The binder covered a surface of the bacterial thiosulfate sulfurtransferase GlpE made up of an exposed helix, the loop leading into it, and neighbouring segments that offered backbone hydrogen bonds.

Target sequence: MENKAVKRVNVVEATSLLNTDAVTIVDIRDRQSFEVDHMQNAHHVTGNNAKDFIDKTDKDQPLLVYCYHGNSSQVAAEYFSENGFNKVYTLDGGFDIWRTKNS

Starting minibinder, 91 residues: HISEKELFREVRRIVKEKFKNLSKEGKLFVGYATIFTFSVVEEMGEPTEEEVIEKLRENINGLSEEDKKIAIDAARYTMRVIEEIRKKYSQ

All structures and binding outcomes here were computational estimates, and none was measured. Each candidate was compared with its parent, the best design up to that point.

The first candidate combined p.Phe8Lys and p.Glu43Trp. Binder Phe8, in helix 1, had rested against target Asn71 and Ser72, and Glu43, in helix 2, against target Tyr68. The pair was predicted to be harmful. Lys8 met target Ser72 and Val75, and Trp43 added target Asp30, but binder Glu4 lost target Asn71. Either edit could have been responsible.

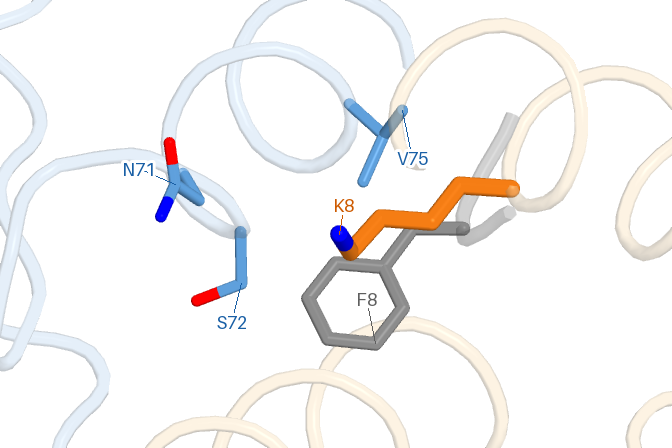
The p.Phe8Lys site, with the old side chain gray, the new one orange, and target Asn71, Ser72 and Val75 blue. Dashes in these pictures mark polar contacts in a single prediction; some don't hold up in repeat predictions, and the text doesn't count them.

Next came p.Ile35Met with p.Asn61Gln. In helix 2, binder Ile35 had touched target Ala76 and Tyr79, while loop residue Asn61 hydrogen-bonded to target Asn48. Predicted binding diminished. Met35 reached target Phe80, but Gln61 kept only the backbone bond, perhaps because its longer side chain overshot its partner.

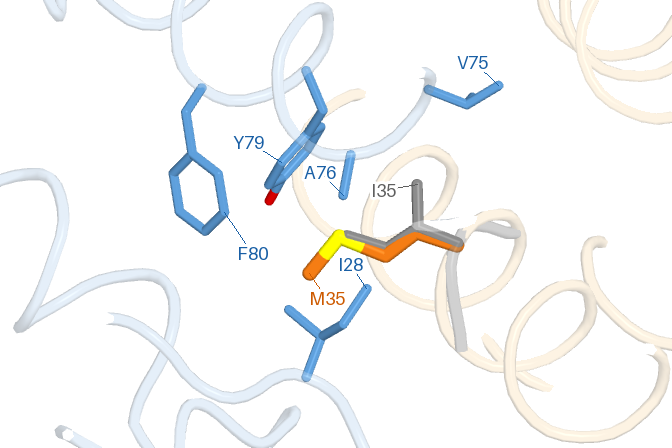
The p.Ile35Met site with target Ala76, Tyr79 and Phe80.

The edit p.Phe29Ala removed a helix 2 ring that only grazed target Gly47. It was predicted to diminish binding. Ala29 made no lasting contact, binder Leu28 lost target Ile54 and Tyr79, and binder Tyr32 lost its hydrogen bond to Gly47. The ring probably served by positioning its neighbours.

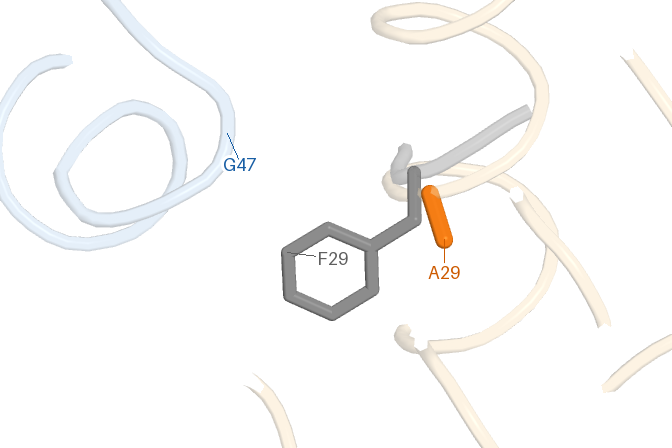
The p.Phe29Ala site beside target Gly47.

In the same helix, p.Gly31Thr added a side chain where glycine had just brushed target Tyr79. The predicted harm was large. Thr31 pressed against Tyr79, which lost its contacts with binder Arg12 and Leu28. Glycine apparently left the room that this target ring needed.

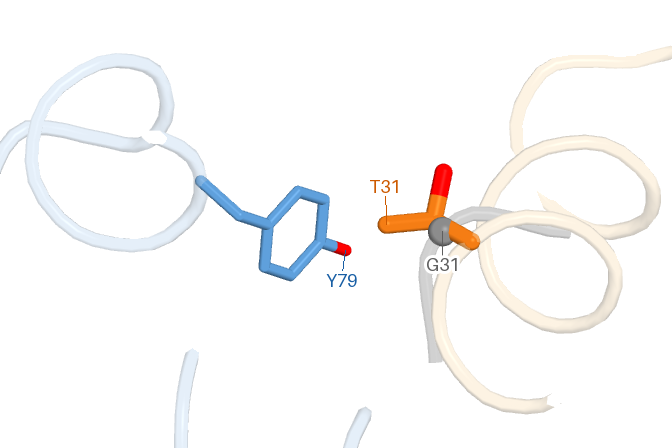
The p.Gly31Thr site facing target Tyr79.

Another glycine was replaced in p.Gly62Ser, at a loop position whose backbone bonded to target Asn48. This edit was predicted to be harmless, though it was not kept. Serine added a hydrogen bond to Asn48, which may have been worth little in competition with water.

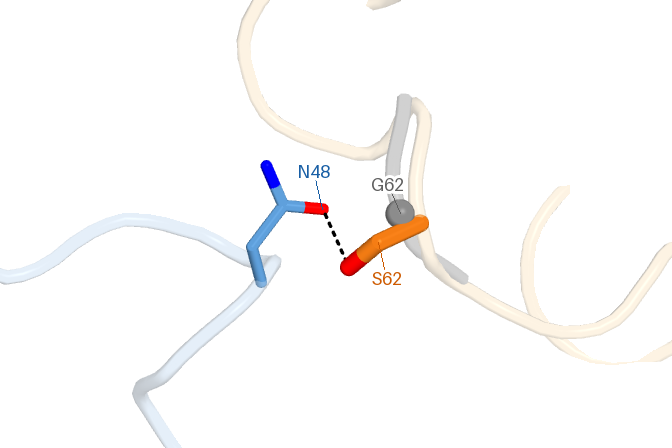
The p.Gly62Ser site with target Asn48.

A further candidate carried p.Ile35Met alone, again replacing the side chain against target Ala76 and Tyr79. It was predicted to be harmful. Methionine additionally touched target Ile28 and Phe80, while binder Arg12 left target Tyr79 and paired with target Glu78. Compact, branched isoleucine probably fitted better than a flexible chain with more contacts.

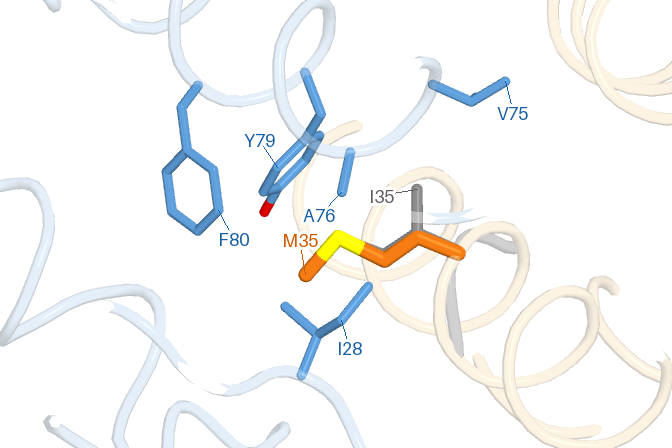
The lone p.Ile35Met edit among target Ile28, Ala76, Tyr79 and Phe80.

The edits p.Glu4Gln and p.Asn59Thr came together. Binder Glu4, in helix 1, had hydrogen-bonded to target Asn71; Asn59, in helix 3, had touched target Thr46 and paired its backbone with target Gly47 and Asn48. Predicted binding hardly moved, and the parent stayed. These contacts survived, presumably because glutamine also forms hydrogen bonds and backbone pairing can tolerate a different side chain.

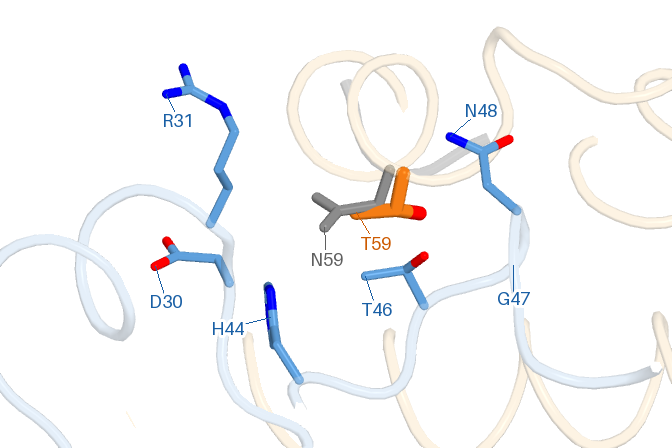
The p.Asn59Thr site near target Thr46, Gly47 and Asn48.

Another pairing joined p.Phe8His, at the ring against target Asn71 and Ser72, with p.Gly31Phe, at the glycine beside target Tyr79. It was predicted to diminish binding sharply. His8 retained its partners. Phe31 met target Ala76 and Tyr79, while binder Arg12 lost target Tyr79 and Glu82. Crowding at position 31 would agree with the threonine result, although histidine could have contributed.

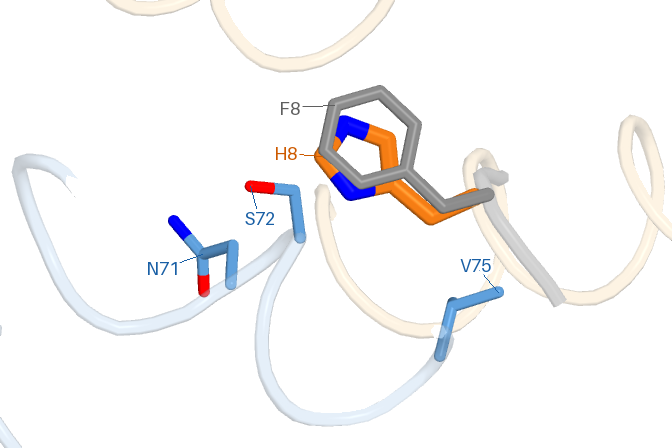
The p.Phe8His site with target Asn71, Ser72 and Val75.

With p.Phe38Tyr, a hydroxyl was added to a helix 2 ring lying on target Val75. This was predicted to be very harmful. Tyr38 contacted target Asn71 and Ser72 instead, and binder Glu4, Lys5 and Phe8 each lost an interaction. The longer, more polar ring seemed ill suited to the nonpolar spot over Val75.

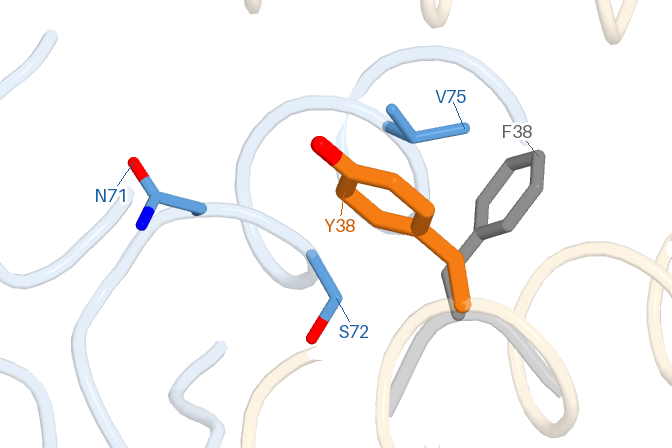
The p.Phe38Tyr site near target Asn71, Ser72 and Val75.

Also in helix 2, p.Phe36Met accompanied p.Glu42Pro. Binder Phe36 had touched target Asp30, while binder Glu42 hydrogen-bonded to the target backbone from Tyr68 through Ser72 and to the Ser72 side chain. Predicted binding fell steeply. Neither new residue held on to the target. Proline could not replace the glutamate's bonds and may have distorted the helix, but its share of the loss was not isolated.

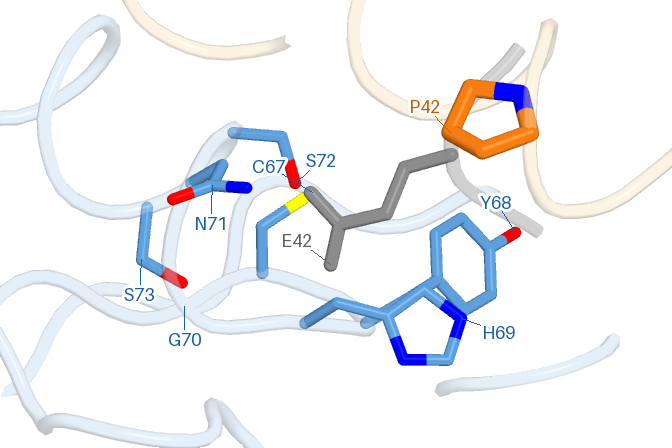
The p.Glu42Pro site beside target Cys67 through Ser73.

The edit p.Glu42Gln exchanged that same loop-binding carboxylate for a neutral amide of similar size. It was predicted to be severely harmful. Gln42 stayed near the loop but hydrogen-bonded only to target Ser72. Backbone NH groups often cradle anions, so this loop probably favored a negative charge.

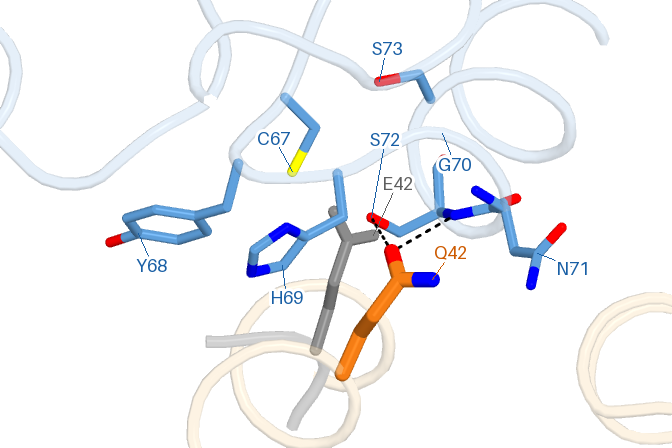
The p.Glu42Gln site with target Cys67 through Ser73.

In p.Asn61Asp, the binder loop residue bonded to target Asn48 became acidic. The edit was predicted to be harmless and was not carried forward. Asp61 preserved the Asn48 bonds and formed a salt bridge with target Arg31, a gain possibly offset by the cost of shedding water.

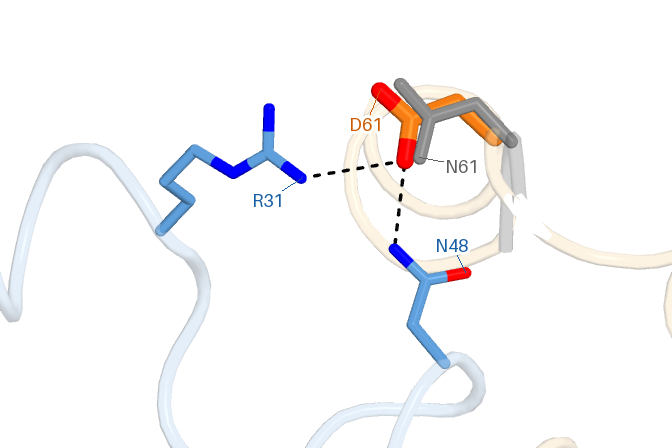
The p.Asn61Asp site with target Arg31 and Asn48.

In helix 1, p.Arg12Tyr replaced an arginine that lay across target Val75 and Tyr79 and formed a salt bridge with target Glu82. It was predicted to boost binding, and this candidate became the parent. Tyr12 touched the same residues and hydrogen-bonded to Glu82, while binder Ile35 gained Val75. A rigid ring likely covered the nonpolar patch better while still offering the acid a polar partner.

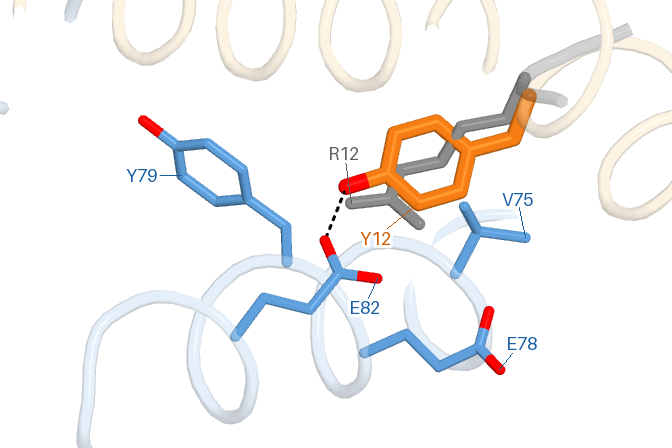
The p.Arg12Tyr site with target Val75, Glu78, Tyr79 and Glu82.

On this parent, p.Glu42Phe put a ring in place of the glutamate nestled against target Cys67 through Ser72. Predicted binding was greatly diminished. Phe42 merely skimmed target Asn71, and binder Phe8 lost Asn71 and Ser72. Hydrophobic bulk seemed no substitute for the carboxylate.

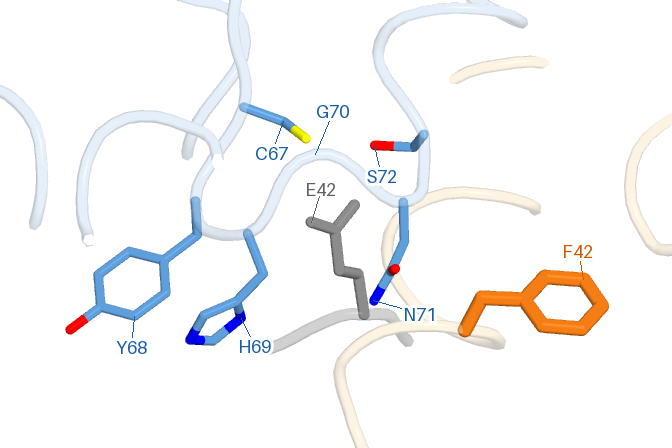
The p.Glu42Phe site near target Cys67 through Ser72.

Adjacent helix 2 residues changed in p.Phe38Leu and p.Ser39Thr. In the parent, Phe38 touched target Ser72 and Val75, while Ser39 had only faint contact with target Ile28, Arg29, Tyr68 and Ser72. The pair was predicted to be helpful, and both edits were kept. Leu38 stayed on Val75, and Thr39 leaned on Tyr68 and hydrogen-bonded to Ser72. Binder Lys5 gained a salt bridge to target Asp92, while binder Lys55 lost its bridge to target Asp30. Smaller leucine may have let threonine settle against the loop, but neither edit was tested alone.

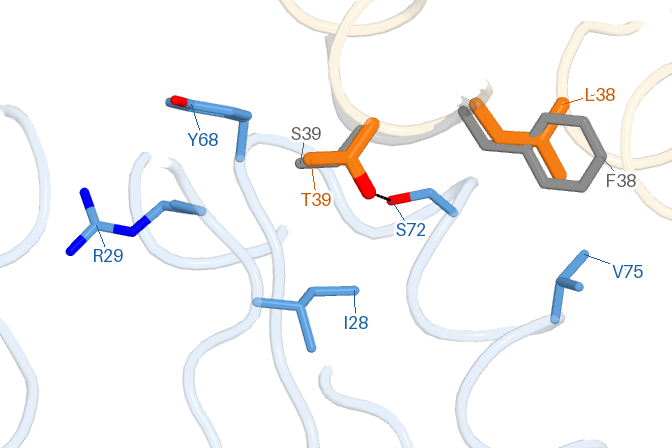
The p.Phe38Leu and p.Ser39Thr sites with target Tyr68, Ser72 and Val75.

The edit p.Tyr32Trp enlarged a helix 2 ring that covered target Thr46 and Gly47 and bonded to the Gly47 backbone. Predicted binding was essentially unchanged, so the parent remained. Trp32 lost that bond but reached target Ala50, suggesting an even trade.

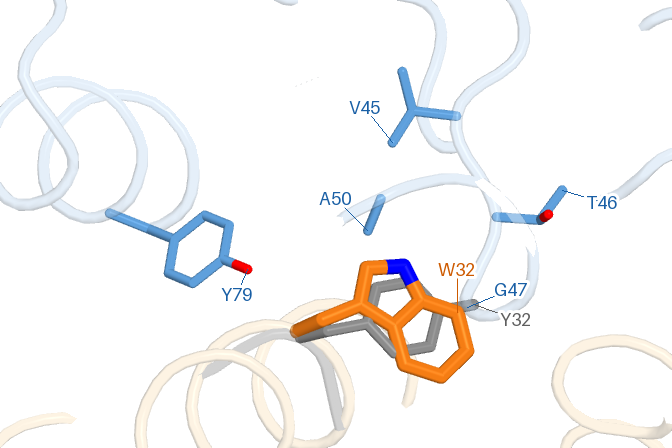
The p.Tyr32Trp site with target Thr46, Gly47 and Ala50.

The best design overall carried p.Arg12Tyr, p.Phe38Leu and p.Ser39Thr. Its interface was modelled with confidence, and it was predicted to bind better than the start.

Final sequence: HISEKELFREVYRIVKEKFKNLSKEGKLFVGYATIFTLTVVEEMGEPTEEEVIEKLRENINGLSEEDKKIAIDAARYTMRVIEEIRKKYSQ

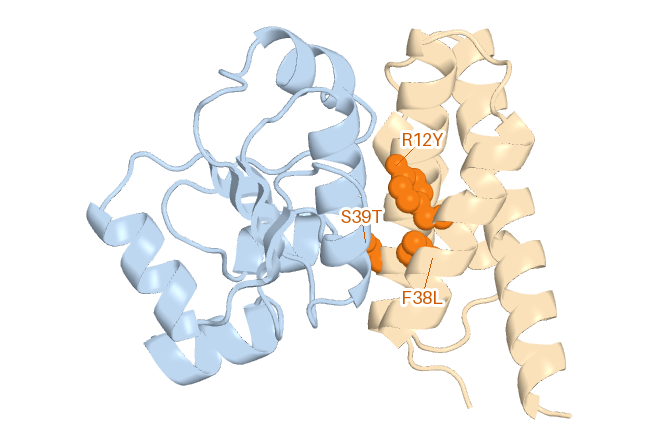
The final complex, with the target pale blue, the binder pale orange, and the side chains changed from the start as orange spheres.

The predictions favored a binder that placed glutamate at position 42 into the target's Cys67 to Ser72 segment and covered target Val75, Ala76 and Tyr79 with closely fitted, largely nonpolar side chains. That meant tyrosine at binder position 12, isoleucine at 35, and leucine at 38 together with threonine at 39. They also favored keeping glycine at 31, apparently for clearance, and phenylalanine at 29, apparently for support. Extra polar contacts from binder positions 61 and 62 brought no clear predicted gain. The changes to avoid were removing the carboxylate at 42, adding bulk at 31, trimming 29 to alanine, and placing methionine at 35 or tyrosine at 38.